Biochemist: A binder at this site has to pair with an exposed strand, cover nonpolar side chains and accommodate charges of both signs nearby. How does a 63-residue minibinder do that on the Bsp6I restriction endonuclease from Bacillota?

The target sequence is: MIVNNMLLKLPEGDFYSEVLTFGNEDLTSLASIYKNWRNLCDELENIGARKVNLPEGLSESAFCLAKGMVRLTKSISGANTSFDAYDPNEERGNNRIQIKACSILPDLTSFGPKSEWDRIFFVDFYREGNWDGTFDVYEINTNDVYNHKVNATQTLREQQL

The starting binder is: MVNSEEFRDPNGRLYREKISKKYGIIFERFPLSEGDDAELTEADLERFERVEEKIEEFLKRYR

A model of the two together, with the target as the first chain:
């Protein structure tokens, strides 16, 4: 993992900001973090305790490694940085990435107020409890997510505005 | 019999992709550790179908 500065092309303008970049050298570390997370969950289960949720740092970093995307380290003054990752290979309006990780498909209702992104991915390390050293990634159409009803009268987009 | 295509990620690691014809969902499987097999099996395709159905159900729960 390398910390470097990158020009981010966001809807609010251009920002030179610190990012985390991942490469093959990070694979061993991420696999170790995954194994430790599984072991922690198993040990908690052995004493009748609730498991720990999948760490966002693990899922987001593994996703960025696999997709060639970068993670933000800090919020950016003058921009909405509610997205989780930035795709440097995409143009403005298609490069703000939301990442969700969960044991089944995705809690589409867990967005902060005024959350903004261009593309949304779900990362499944659970695989119905069958942990085998792989993870699955699902991209859902962003408009389908924004336009789905979150209550009887509002879409997700309407509730966020 | 797996109906998927084989691709390489930015680090040269093999992964598999399948696009849902029914819901337009893009499914990708990646190895996390060196030496892990990203191959898709018939059981994986059945799992993918269940995931697609859960996504659709969630998106339409207040219809």
């Amino acid at each position: 993992m390398i910390v470097n500065n990158m020009l981010l092309k966001l809807p609010e303008g251009d920002f030179y900001s610190e990012v985390l970049t991942f490469g093959n050298e990070d694979l061993t570390s991420l696999a170790s973090i995954y194994k430790n997370w599984r072991n922690l969950c198993d040990e908690l289960e052995n004493i009748g305790a609730r498991k720990v949720n999948l760490p966002e740092g693990l899922s987001e970093s593994a996703f960025c490694l696999a997709k060639g995307m970068v993670r933000l380290t800090k919020s950016i003054s003058g921009a909405n940085t509610s997205f989780d990752a930035y795709d440097p290979n995409e143009e403005r309006g298609n490069n703000r990435i939301q990442i969700k990780a969960c044991s089944i498909l995705p809690d589409l209702t867990s967005f902060g107020p005024k959350s903004e992104w261009d593309r949304i991915f779900f990362v499944d390390f659970y695989r119905e409890g069958n942990w085998d050293g792989t993870f699955d990634v699902y991209e859902i159409n962003t408009n389908d997510v924004y336009n789905h009803k979150v209550n009887a009268t509002q879409t997700l987009r309407e509730q966020q505005l | 019999m797996v109906n998927s295509e084989e691709f390489r990620d930015p680090n040269g690691r093999l992964y598999r992709e399948k696009i849902s014809k029914k819901y337009g969902i893009i499914f990708e499987r990646f190895p996390l550790s060196e030496g892990d097999d990203a191959e898709l099996t018939e059981a994986d395709l059945e799992r993918f179908e269940r995931v697609e159905e859960k996504i659709e159900e969630f998106l339409k729960r207040y219809r």

Structural biologist: Its third strand pairs with the target's, flanked by a loop and a helix. Every structure and change in binding here is a prediction, and none is a measurement. Each design is compared with its parent, the best design so far.

Biochemist: What do I26R and V51I do? Binder Ile26 pairs its backbone with target Glu139, and Val51, on the helix, touches target Leu105 and Tyr138.

Structural biologist: Predicted affinity hardly moves, so the parent stays. Arg26 loses the backbone bond and sits near the like charge of target Lys67, while Ile51 keeps only Tyr138. The contacts don't explain why this is tolerated.

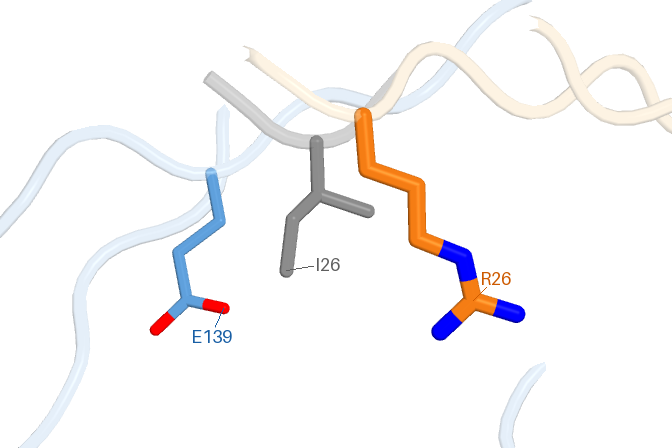
I26R beside target Glu139, with the old side chain gray, the new one orange and target residues blue. Each close-up shows one of several predicted models, with close polar atoms joined by dashes; the description keeps to bonds found in a majority of the models.

Biochemist: And E28M with D36A? Binder Glu28 makes a salt bridge with target Lys67 and a backbone bond with Val137; binder Asp36 touches target Gly133.

Structural biologist: This design scores far above the parent and replaces it. Met28 keeps the backbone bond and lies against target Lys67, Phe121 and Val137, while Ala36 still meets Gly133. Added nonpolar contact or the removal of an acid could be responsible.

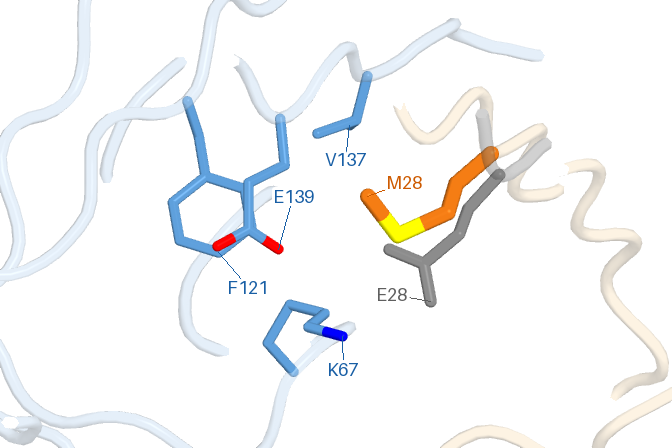
E28M among target Lys67, Phe121, Val137 and Glu139.

Biochemist: What about F30L with R47M? Binder Phe30 contacts target Ala66, Lys67, Phe135 and Val137. Binder Arg47 bridges to target Asp124, Glu128 and Asp136 and hydrogen-bonds to Tyr138.

Structural biologist: Predicted affinity falls sharply. Leu30 no longer reaches Lys67, and Met47 only grazes Glu128 and Tyr138. Losing the arginine's polar network probably hurts, though the missing ring may too.

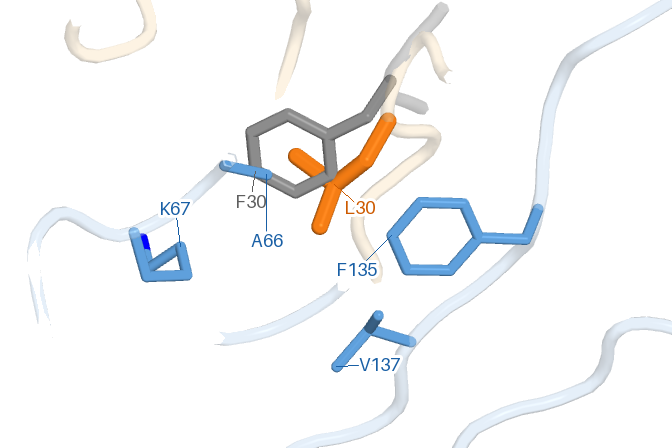
F30L with target Ala66, Lys67, Phe135 and Val137.

Biochemist: Binder Ile55 rests against target Ile140. How does I55T fare?

Structural biologist: It scores level with the parent and isn't kept. Thr55 brushes target Pro106, Leu108 and Ile140, so a large nonpolar side chain seems dispensable here.

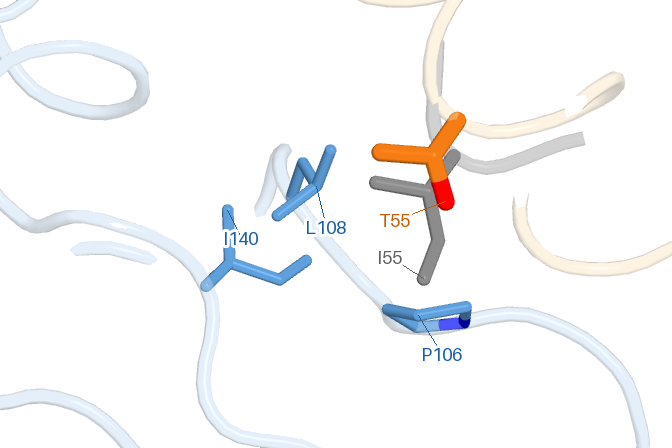
I55T near target Pro106, Leu108 and Ile140.

Biochemist: Suppose N11D comes with M28E. Binder Asn11, in the loop, touches target Asn24, and Met28 lies against target Lys67, Phe121 and Val137.

Structural biologist: The pair is predicted to weaken binding. Asp11 has no lasting contact, and Glu28 trades the nonpolar contacts for its Lys67 salt bridge. Either substitution could carry the cost.

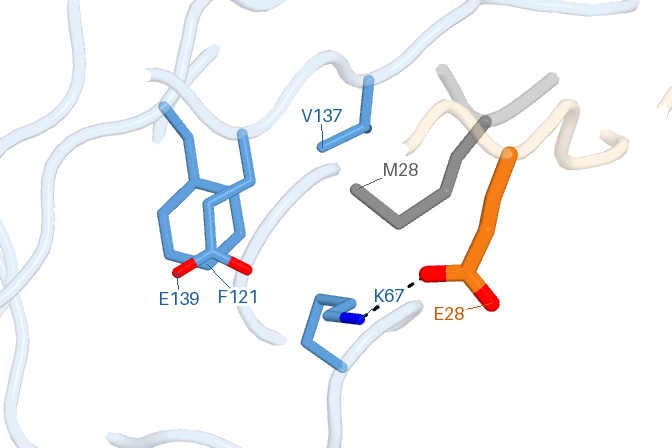
M28E with target Lys67, Phe121, Val137 and Glu139.

Biochemist: And N11D with I55L, at the residues facing target Asn24 and Ile140?

Structural biologist: The calculation disfavors it. Asp11 touches Asn24 and bonds to its backbone, while Leu55 reaches target Pro106 as well as Ile140. Those contacts show no obvious defect, but the recurrence of Asp11 makes it a suspect.

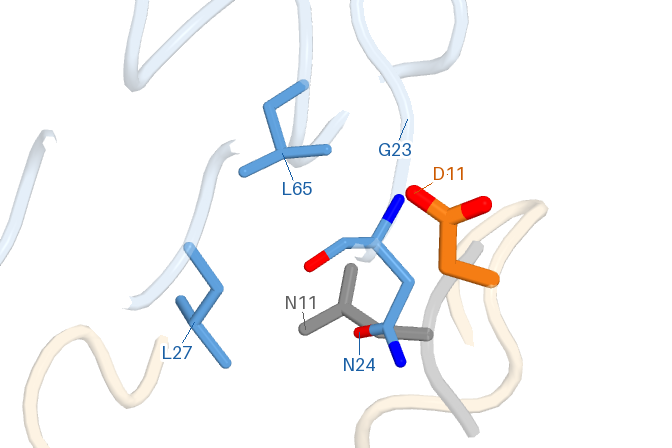
N11D near target Gly23, Asn24, Leu27 and Leu65.

Biochemist: Phe7, on the binder's first strand, has no stable contact with the target. What does F7K do?

Structural biologist: Predicted affinity rises, and this becomes the parent. Lys7 has no stable contact either, so the interface offers no direct explanation. An effect on the binder's fold or overall charge is possible.

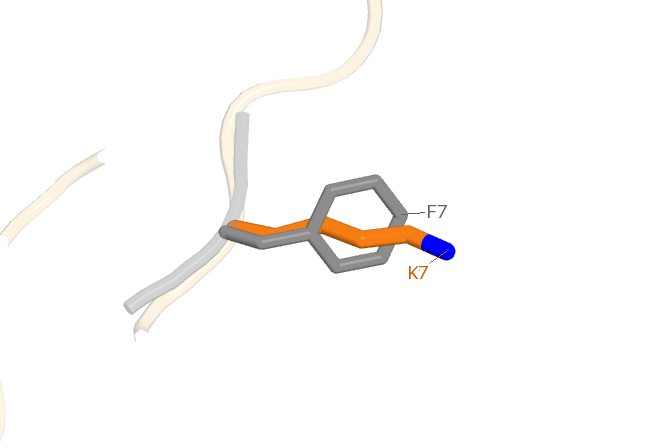
F7K, with no target residue close enough to draw.

Biochemist: How about D9A with L32H? Binder Asp9 touches target Ala66, and Leu32 sits among target Leu30, Ala31, Tyr34, Phe125 and Phe135.

Structural biologist: Together they are expected to hurt. Ala9 only skims Ala66. His32 keeps the backbone bond to target Gly133 but loses Leu30 and Ala31. A polar ring plausibly suits this greasy pocket poorly, though its effect isn't isolated.

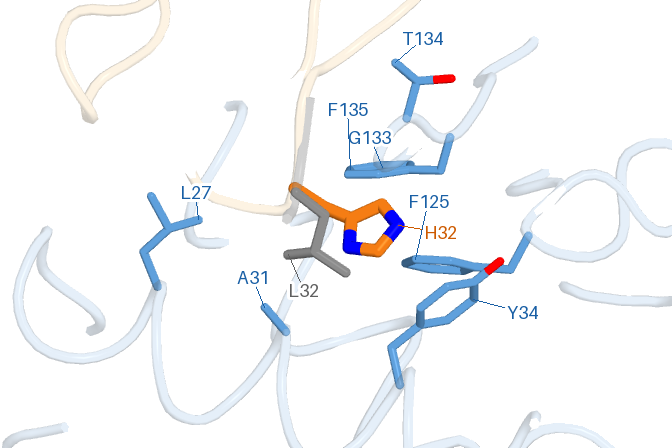
L32H among target Leu27, Ala31, Tyr34, Phe125, Gly133, Thr134 and Phe135.

Biochemist: Take R13K with R50L. Binder Arg13 leans on target Leu27, and Arg50 forms a salt bridge with target Glu128.

Structural biologist: That design scores below the parent. Lys13 still meets Leu27, whereas Leu50 exchanges the bridge for contact with target Leu105. The lost charge pair is a likely cause, although Lys13 may contribute.

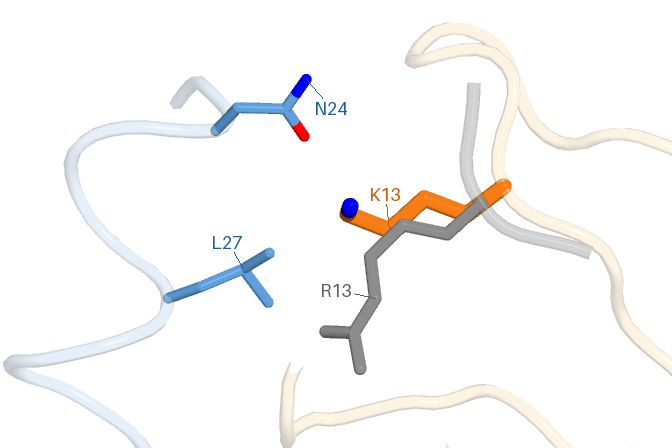
R13K beside target Asn24 and Leu27.

Biochemist: Binder Tyr62 lies along target Lys149, Val150 and Asn151. What happens with Y62F?

Structural biologist: Predicted binding is essentially unchanged, and tyrosine stays. Phe62 touches the same residues, suggesting that the hydroxyl adds little.

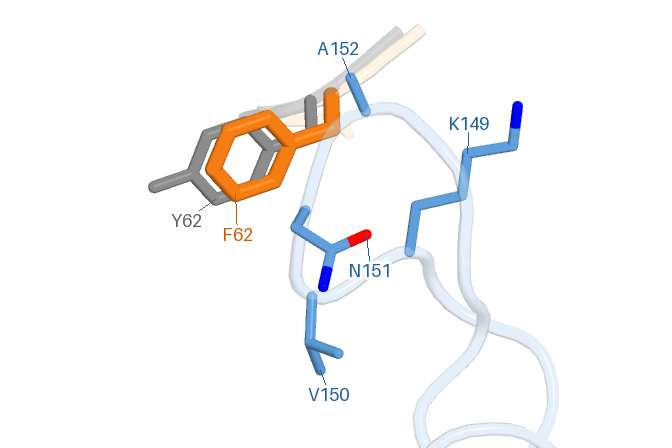
Y62F with target Lys149, Val150, Asn151 and Ala152.

Biochemist: And A38I, at a binder loop residue with no persistent target contact?

Structural biologist: It is favored by the calculation and carried forward. Ile38 just grazes target Thr134, while elsewhere binder Leu32 gains target Trp131 and the helix gains target Pro106 and His148. The branched side chain may settle the loop and shift its neighbors.

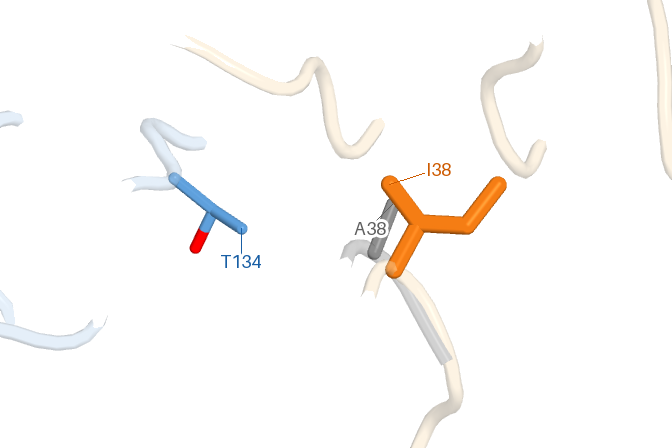
A38I near target Thr134.

Biochemist: What does N11D do alone? In this parent, Asn11 touches target Asn24, bonds to it through its own backbone, and bonds to the backbone of target Leu65.

Structural biologist: Predicted affinity falls. Asp11 stays against Asn24 but loses the Leu65 bond. An amide can donate a hydrogen bond to a backbone carbonyl and a carboxylate cannot, which may matter in this parent.

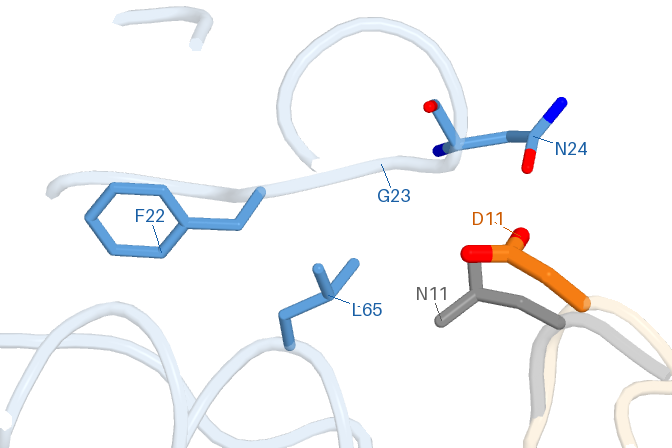
N11D with target Phe22, Gly23, Asn24 and Leu65.

Biochemist: Now consider M28E with F48L. Binder Met28 contacts target Lys67, Phe121 and Val137, and Phe48 rests on target Tyr138.

Structural biologist: The pair is predicted to strengthen binding, and both substitutions are kept. Glu28 regains the Lys67 salt bridge, and Leu48 hardly reaches Tyr138. Neither can be credited alone, but methionine at 28 is evidently not required for a high-ranking design.

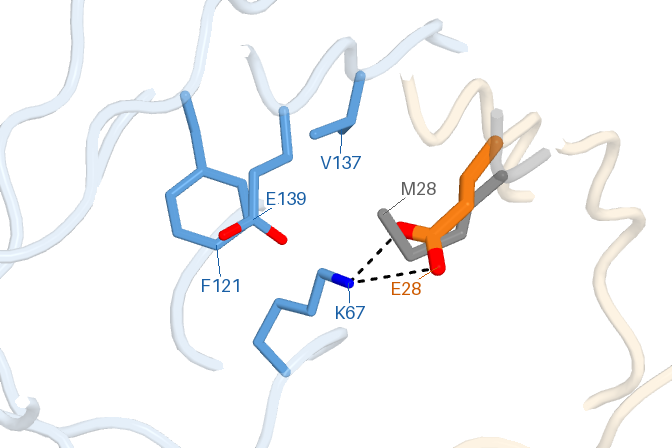
M28E beside target Lys67, Phe121, Val137 and Glu139.

Biochemist: What about R47E? Binder Arg47 now bridges to target Asp124 and Glu128, touches Leu105, and bonds to Tyr138 and the Ile104 backbone.

Structural biologist: The reversal is expected to hurt. Glu47 loses that network and puts its negative charge beside Glu128. This acidic patch appears to want a cation, which also fits the design containing Met47.

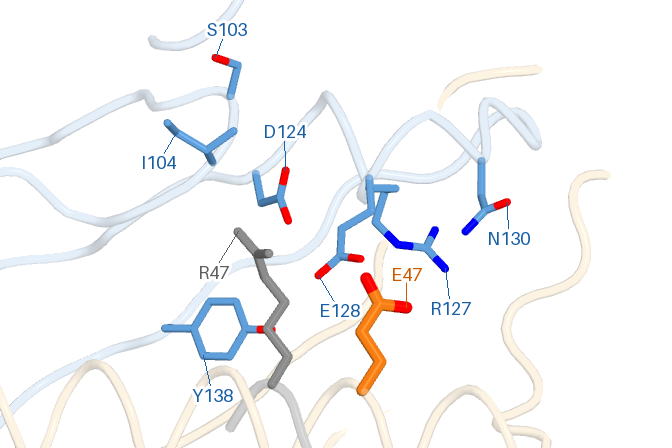
R47E among target Ser103, Ile104, Asp124, Arg127, Glu128, Asn130 and Tyr138.

Biochemist: And L32W? Binder Leu32 currently touches target Leu30, Ala31, Tyr34 and Phe135.

Structural biologist: It scores below the parent. Trp32 keeps those partners and adds target Ala62, Phe125, Gly133 and Thr134, but binder Ser33 loses its contact with Gly133. The larger ring may crowd the pocket and disturb the strand, so more contact need not mean a better fit.

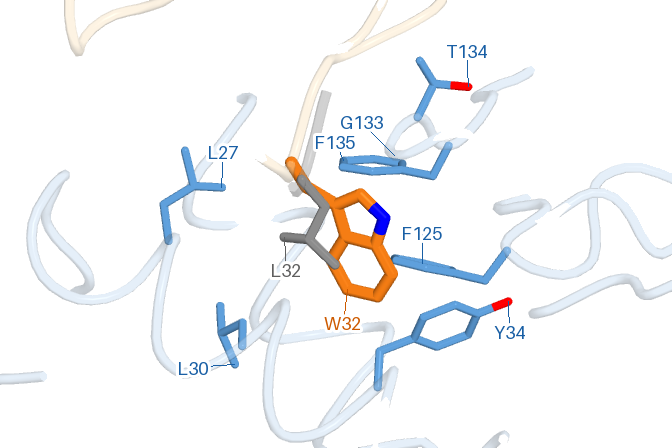
L32W among target Leu27, Leu30, Tyr34, Phe125, Gly133, Thr134 and Phe135.

Biochemist: Binder Arg50 lies against target Leu105 and pairs with Glu128. How does R50I fare?

Structural biologist: It is disfavored by the calculation. Ile50 makes no lasting contact, and binder Arg47 loses target Leu105 and Tyr138. As with leucine here, a likely shortcoming is the missing charge opposite Glu128.

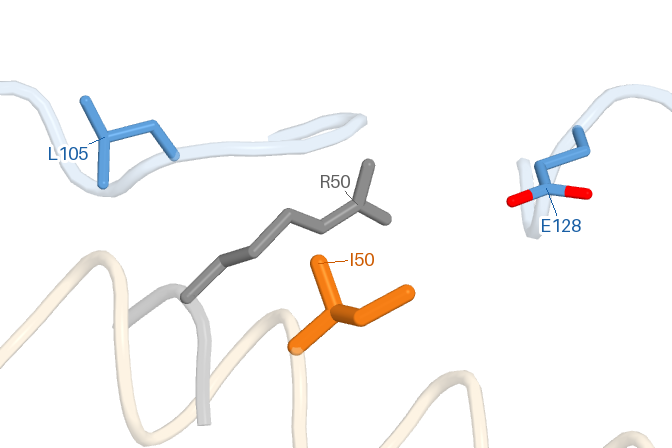
R50I near target Leu105 and Glu128.

Biochemist: What of F27I with Y62F? Binder Phe27 covers target Asp136 and Tyr138, and Tyr62 now touches target Val150.

Structural biologist: Predicted affinity falls steeply. Ile27 keeps only Tyr138, and Phe62 shifts to target His148 and Leu156. Since Y62F alone is neutral in an earlier parent, losing the flat ring at 27 is the likelier cause.

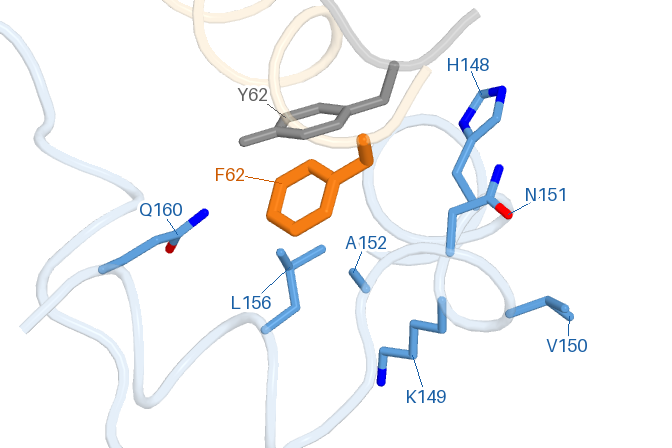
Y62F with target His148, Lys149, Val150, Asn151, Ala152, Leu156 and Gln160.

Biochemist: And D9A with N11D? Binder Asp9 grazes target Ala66, while Asn11 touches target Gly23 and Asn24 and bonds to Asn24 and Leu65.

Structural biologist: The design scores about even with the parent, which stays. Ala9 still grazes Ala66; Asp11 keeps the Asn24 bond and touches Leu65 without bonding. Removing one acid may offset adding another nearby, so the cost of Asp11 seems to depend on context.

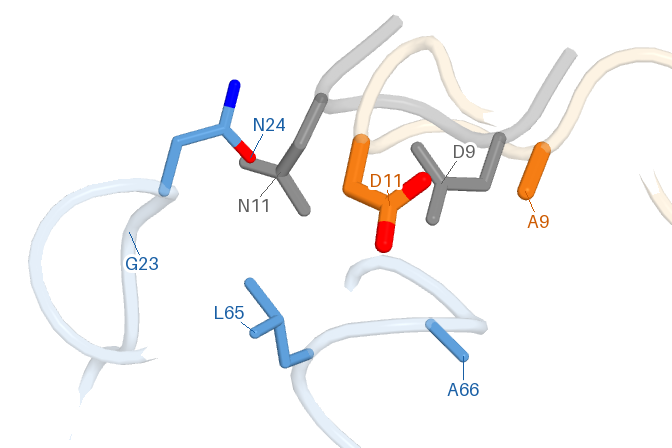
N11D and D9A with target Gly23, Asn24, Leu65 and Ala66.

Biochemist: Binder Asp37, in a loop, lightly touches target Thr134. What does D37F do?

Structural biologist: It makes no clear difference to predicted binding and isn't kept. Phe37 also only skims Thr134, so the ring probably finds little to cover.

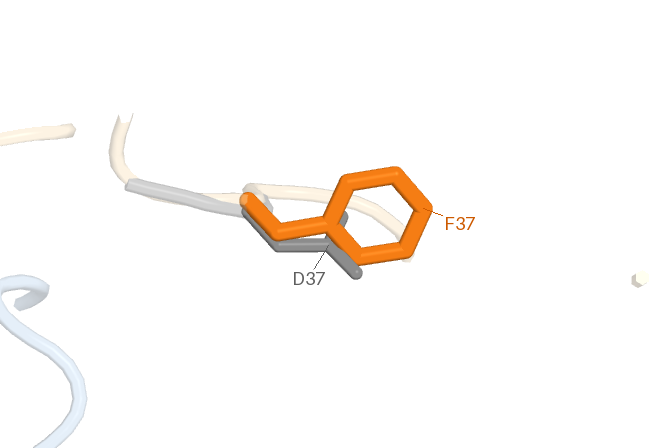
D37F, with no target residue close enough to draw.

Biochemist: Which design is best overall?

Structural biologist: The one carrying F7K, D36A, A38I and F48L, with position 28 back at glutamate. It scores far above the start, and its interface is predicted with confidence.

Its sequence is: MVNSEEKRDPNGRLYREKISKKYGIIFERFPLSEGADIELTEADLERLERVEEKIEEFLKRYR

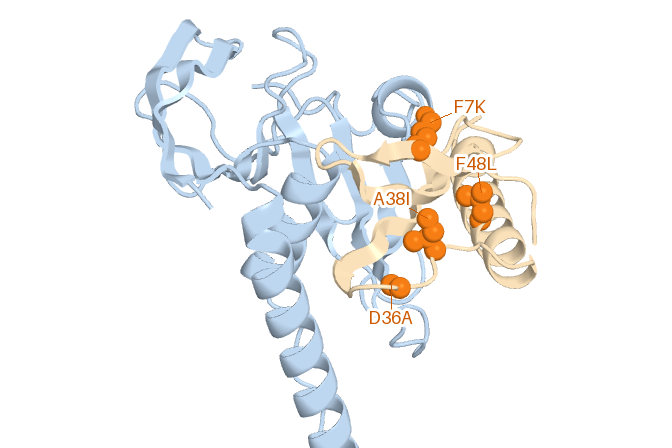
The whole final complex, with the target pale blue, the binder pale orange and side chains that differ from the start as orange spheres.

Biochemist: So what does this target want from a binder?

Structural biologist: The predictions favor a strand that pairs its backbone with target Gly133, Phe135, Val137 and Glu139. Along it they favor phenylalanine at binder positions 27 and 30, though both inferences rest on paired substitutions, and leucine at 32 for the nonpolar pocket. Position 28 can take glutamate or methionine. On the binder helix, they favor arginine at 47 and 50, facing the acidic patch around target Glu128. In the loop, Asn11 is the safer choice for bonding to target Leu65.

Binder Lys7 and Ile38 are each expected to help despite little or no direct contact, while Ala36 and Leu48 are supported only as members of pairs. Positions 37, 55 and 62 tolerate the single substitutions tried. The things to avoid, by the calculation, are removing the positive charge at 47 or 50, adding an uncompensated acid at 11, and putting tryptophan at 32, and probably also histidine at 32 or an aliphatic side chain at 27 or 30.